User: The target is an HI0074 family nucleotidyltransferase substrate binding protein from Alphaproteobacteria: MLQTTHLERALKRLKEGWARYLAHSDDEQLRDGLIQRFEFTYEISHKIIKRYLELTSPSPDLYDRMDFADIIRSASEKGILEGDWRQWKKYRDRRNLTSHTYNETNAEIVVEIIPEFIEEVEYFLRKIK

The starting design is an 80-residue minibinder: NEKEEEIFEMMDKASKVKQIIASALRQNYRKYKKELKETDSPSSKKKIRKKLRRVARLFSALEKSYSNTMSKLIEELEEQ

How does it sit?

Model: Two binder helices lie against a mostly helical site. Binder Phe8, Met11, Met70 and Ile74 surround target Phe40, while binder Phe59 and Tyr29 meet target Tyr102 in a loop. Several salt bridges accompany this packing. All structures and binding effects here come from computer modelling, not measurement.

User: What does changing the binder's glutamate 4 to methionine do?

Model: It is predicted to be highly advantageous. Glu4 only grazes target His6, whereas Met4 settles against target Thr5 and His6, probably because its flexible, nonpolar chain covers them better. This design becomes the running best.

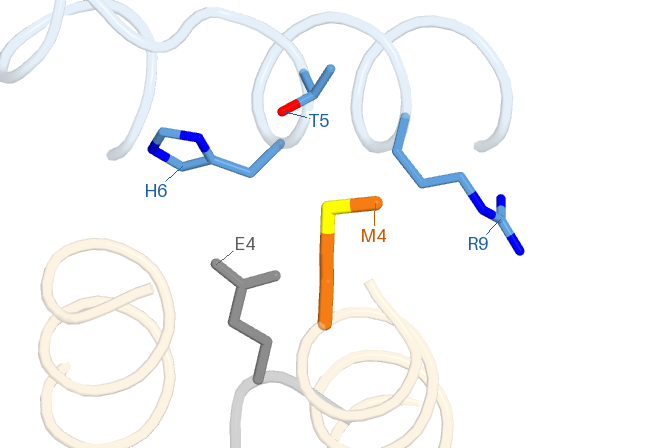
Glutamate 4 to methionine near target Thr5, His6 and Arg9, with old side chains gray, new ones orange and target residues blue. Throughout, dashed lines are the polar contacts of just the one model drawn; only those that persist from model to model count as bonds in the text.

User: What about phenylalanine 8 to methionine, alanine 22 to valine and glutamine 80 to glutamate?

Model: Together they are predicted to be severely damaging. Phe8 spans target His6, Arg9, Ala10, Arg13 and Phe40; Met8 keeps only His6. Val22 meets target Asp32, and position 80 stays unengaged. Losing the ring is a plausible but unisolated cause.

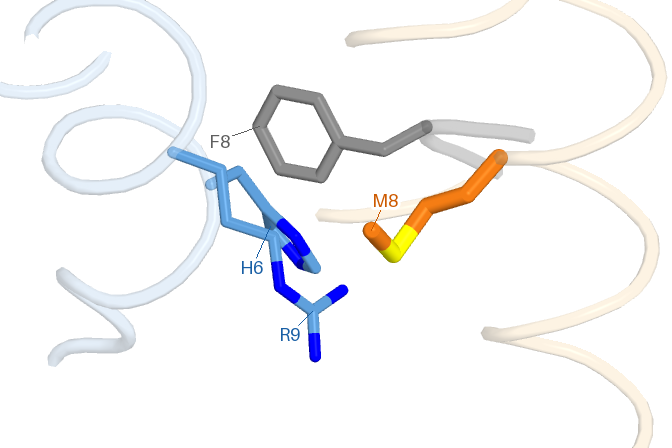
Phenylalanine 8 to methionine beside target His6 and Arg9.

User: And alanine 22 to glycine, arginine 26 to glutamate and phenylalanine 59 to tryptophan?

Model: The prediction is damaging. The binder shifts, and Glu26 hydrogen-bonds to target Tyr102 but forfeits arginine's salt bridge to target Asp32. Trp59 trades target Ser99 and Thr101 for His100, while Gly22 makes little contact. Any of these could contribute.

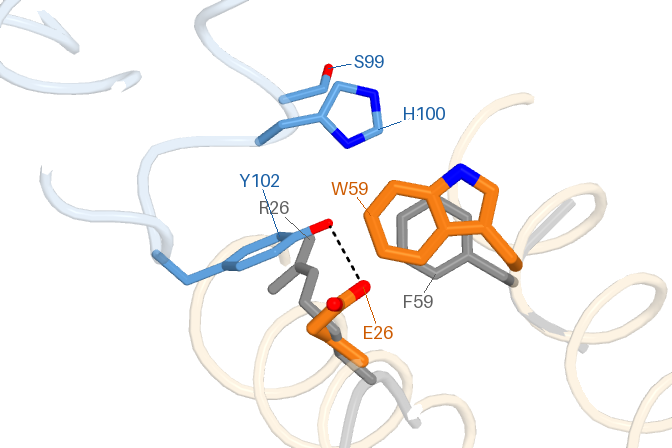
Arginine 26 to glutamate and phenylalanine 59 to tryptophan near target Ser99, His100 and Tyr102.

User: How does arginine 26 to methionine fare alone?

Model: It is predicted to be very damaging. Methionine still rests on target Tyr102 but loses the Asp32 salt bridge and the hydrogen bond to Thr101's backbone. Packing alone apparently cannot replace a positive, hydrogen-bonding tip.

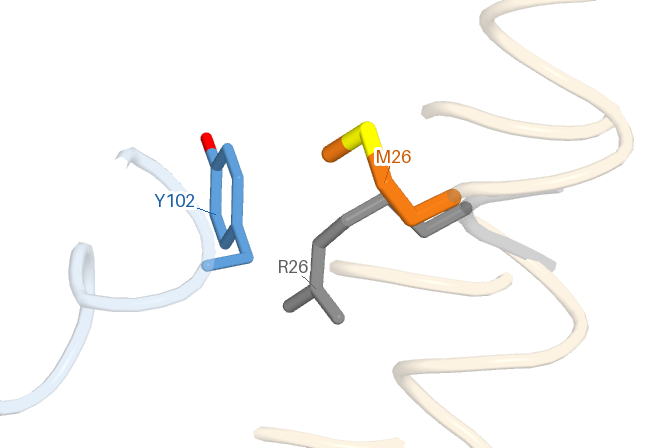
Arginine 26 to methionine beside target Tyr102.

User: And leucine 77 to phenylalanine?

Model: This substitution is predicted to do heavy damage. Leucine touches target His6 and Phe40; phenylalanine keeps His6 but swaps Phe40 for Ile48. The larger ring may fit poorly here.

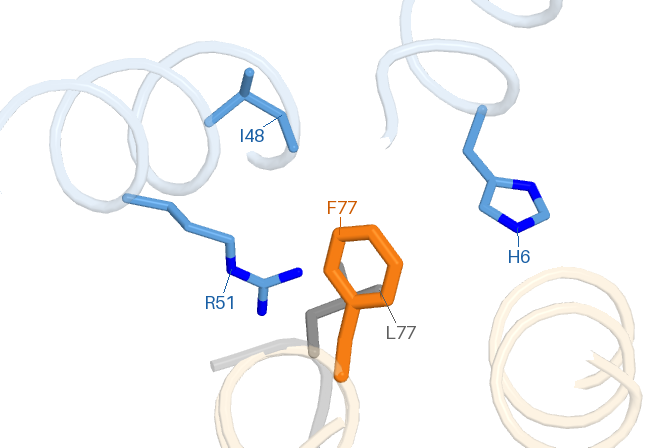
Leucine 77 to phenylalanine near target His6, Ile48 and Arg51.

User: What about glutamate 5 to aspartate with glutamine 80 to leucine?

Model: The pair is predicted to be advantageous and joins the running best. Asp5 preserves the salt bridge to target Arg9, and position 80 still lacks a steady partner. Binder Ser15 regains a backbone hydrogen bond with target Gln36, but the contacts offer no clear explanation.

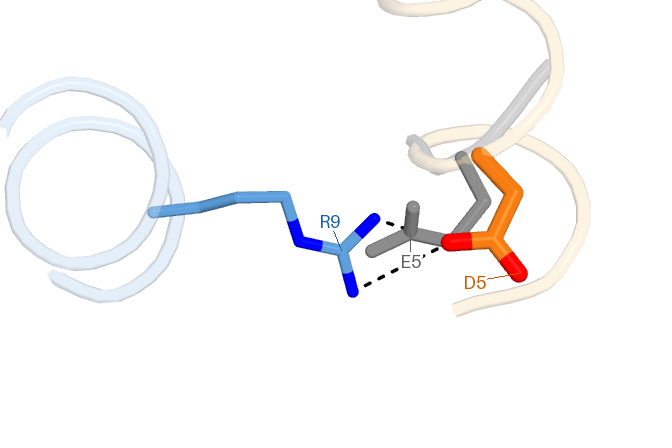
Glutamate 5 to aspartate beside target Arg9.

User: Methionine 4 to asparagine, aspartate 12 to glutamate and alanine 22 to glutamate?

Model: That design is predicted to be strongly damaging. Glu12 keeps the bridge to target Arg13 and adds Arg9 and Phe40, while Glu22 only brushes target Gln36. Asn4 gives up methionine's packing on target Thr5 and His6, which may outweigh those additions.

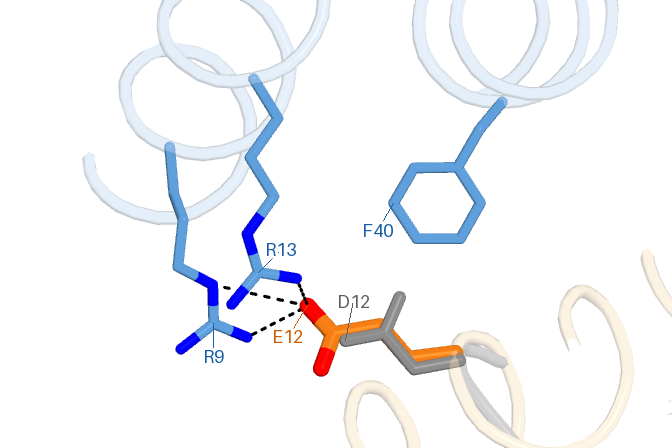
Aspartate 12 to glutamate near target Arg9, Arg13 and Phe40.

User: Aspartate 12 to lysine with phenylalanine 59 to methionine?

Model: Severe damage is predicted, and no reliable binding arrangement emerges. Lysine would bring positive charge toward target Arg13, aspartate's former partner, and methionine removes the ring lying on target Ser99, Thr101 and Tyr102. Either could be responsible.

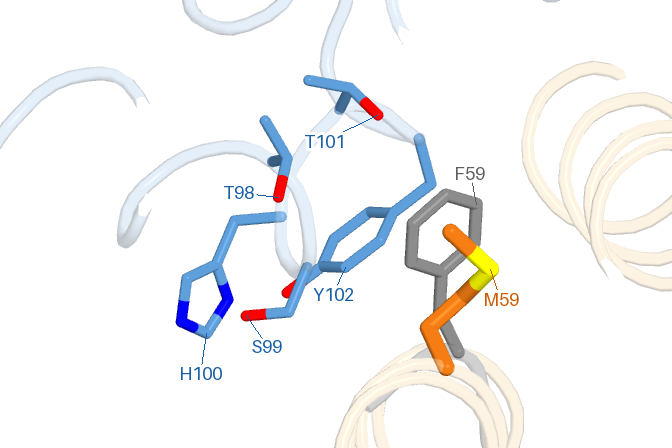
Phenylalanine 59 to methionine with the target stretch from Thr98 to Tyr102.

User: What if phenylalanine 8 to methionine accompanies glutamate 78 to glutamine?

Model: This is predicted to be very damaging. Met8 touches target His6 and Arg9 but leaves Ala10, Arg13 and Phe40, and Gln78 loosens the contact with target Lys47. Binder Met4 also loses its packing, suggesting a wider disturbance.

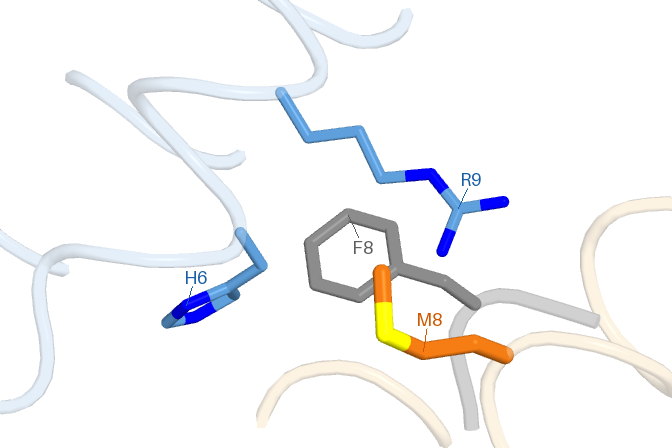
Phenylalanine 8 to methionine near target His6 and Arg9.

User: And phenylalanine 8 to glutamine with serine 15 to leucine?

Model: They are predicted to be highly damaging. The binder sits differently, with Gln8 hydrogen-bonding to target Arg126 and Leu15 against target Glu122 and Arg126. Losing the ring, or adding bulk near target Gln36, may disfavor the original placement.

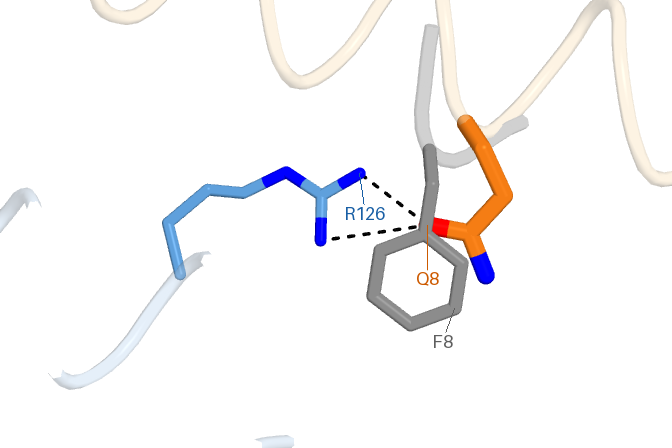
Phenylalanine 8 to glutamine beside target Arg126.

User: How about lysine 18 to phenylalanine, glutamine 19 to arginine and glutamate 63 to histidine?

Model: The combination is predicted to be advantageous, and all three enter the running best. Glu63 sits near the like-charged target Glu39, whereas His63 hydrogen-bonds to it and to target Thr98. Arg19 retains its bond to target Gln36 and adds one to Gln29. Phe18 loses lysine's bridge to Glu39. Relieved repulsion and new hydrogen bonds may compensate, though no substitution can be credited separately.

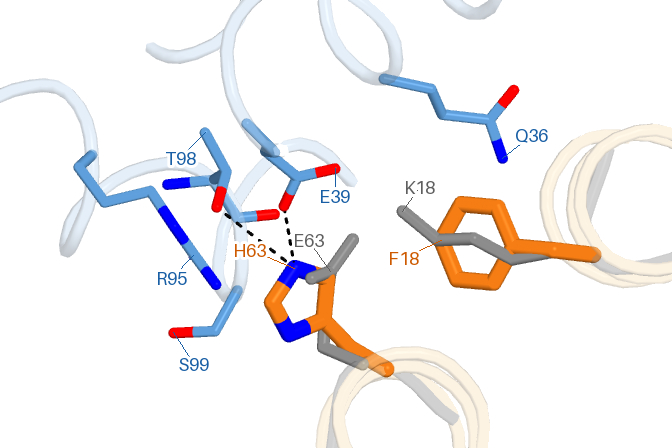
Glutamate 63 to histidine and lysine 18 to phenylalanine near target Gln36, Glu39, Arg95, Thr98 and Ser99.

User: Aspartate 5 to isoleucine with arginine 26 to lysine?

Model: The predicted effect is severely damaging, leaving the binder's placement uncertain. Isoleucine cannot take over the salt bridge to target Arg9. Lysine keeps the charge that pairs with target Glu28 and Asp32, but has less reach.

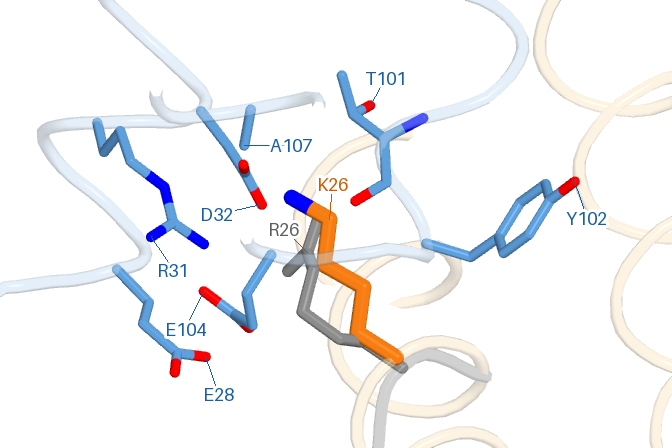
Arginine 26 to lysine, overlaid on the earlier arrangement, near target Glu28, Arg31, Asp32, Thr101, Tyr102 and Glu104.

User: Phenylalanine 8 to methionine with phenylalanine 59 to lysine?

Model: These are predicted to be strongly damaging. Met8 keeps target Arg9 and Phe40 but loses Arg13; Lys59 keeps target Tyr102 but loses Ser99 and Thr101. Flexible chains seem to cover these surfaces less well than rings.

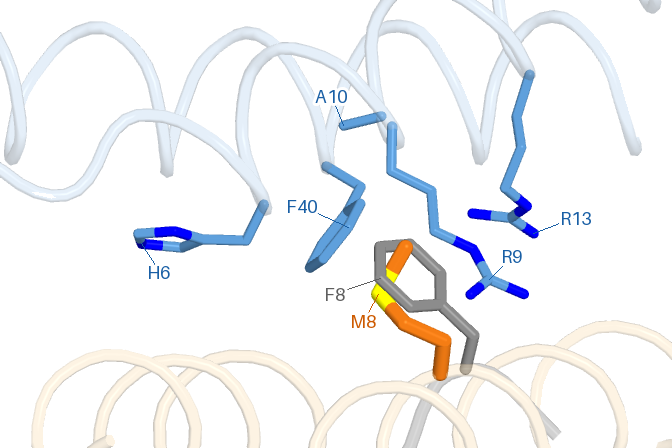
Phenylalanine 8 to methionine near target His6, Arg9, Ala10, Arg13 and Phe40.

User: And arginine 26 to lysine by itself?

Model: It is predicted to be tolerated, leaving the running best unchanged. Lysine drops target Glu28, Thr101 and Glu104, but touches Tyr102 and still bridges to Asp32, so that charge pair seems to matter most. This also implicates Ile5 in the earlier paired design.

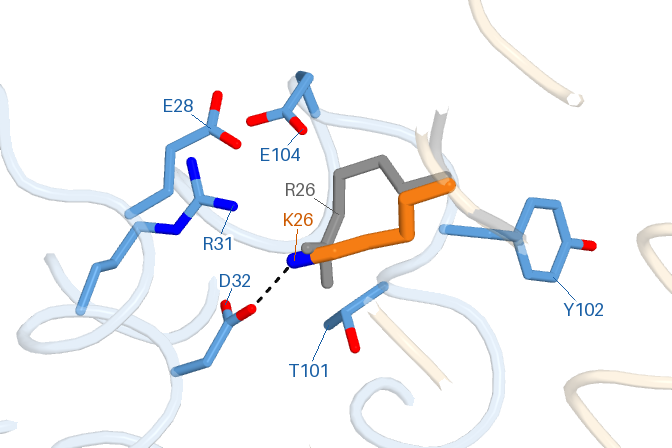
Arginine 26 to lysine near target Glu28, Arg31, Asp32, Thr101, Tyr102 and Glu104.

User: Phenylalanine 8 to tryptophan, arginine 19 to threonine and serine 60 to proline?

Model: This set is predicted to be damaging. Trp8 keeps phenylalanine's partners and adds target His6 and Ala10, but Thr19 loses the hydrogen bond to target Gln29 and the packing on Asp32 and Gln36. Pro60 meets target His100 and Tyr102 yet may strain its helix. Their shares of the loss are unclear.

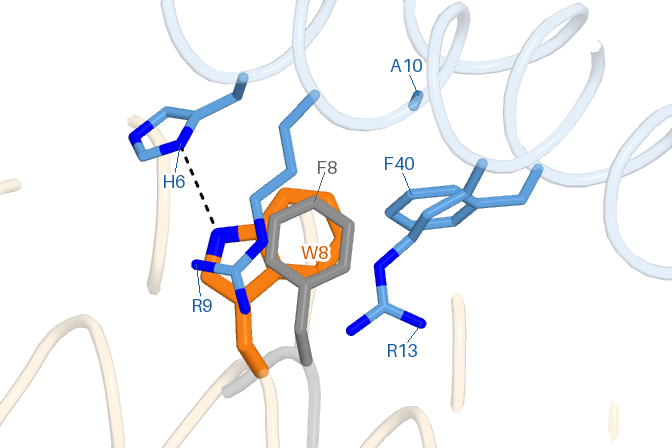
Phenylalanine 8 to tryptophan near target His6, Arg9, Ala10, Arg13 and Phe40.

User: Aspartate 5 to glutamate with serine 23 to arginine?

Model: Both together are predicted to be tolerated, with no real gain. Glu5 maintains the bridge to target Arg9, and Arg23, like serine, only skims target Gln29. Either acid appears to serve at position 5.

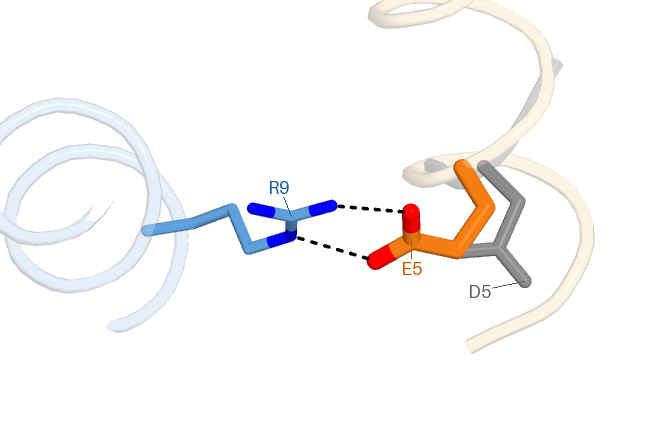
Aspartate 5 to glutamate beside target Arg9.

User: Which design is best overall, and what does this target want?

Model: The best carries Met4, Asp5, Phe18, Arg19, His63 and Leu80, and is predicted to bind far better than the start: NEKMDEIFEMMDKASKVFRIIASALRQNYRKYKKELKETDSPSSKKKIRKKLRRVARLFSALHKSYSNTMSKLIEELEEL

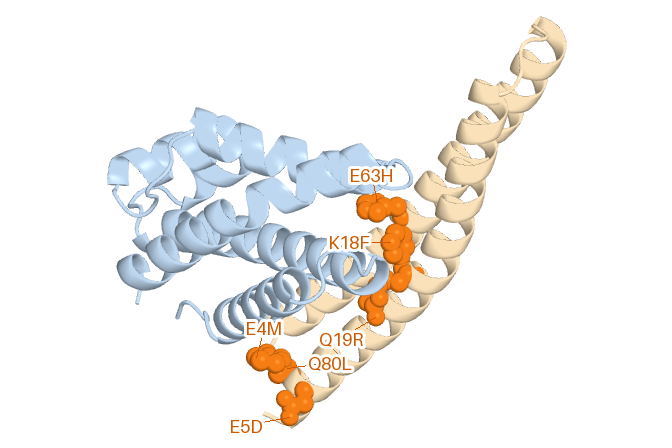
The final complex, target pale blue and binder pale orange, with side chains that differ from the start as orange spheres.

The predictions favor methionine at binder position 4 against target Thr5 and His6, acids at 5 and 12 facing target Arg9 and Arg13, and a positive residue at 26 for target Asp32. They favor nonpolar packing around target Phe40, including binder Phe8 and Leu77, and Phe59 against the target's Tyr102 loop, although the two phenylalanines are only ever changed alongside other residues. Binder Arg19 and His63 supply hydrogen bonds as part of a favorable group. The predictions argue against removing those charges, replacing either ring with a flexible chain, or putting phenylalanine at 77.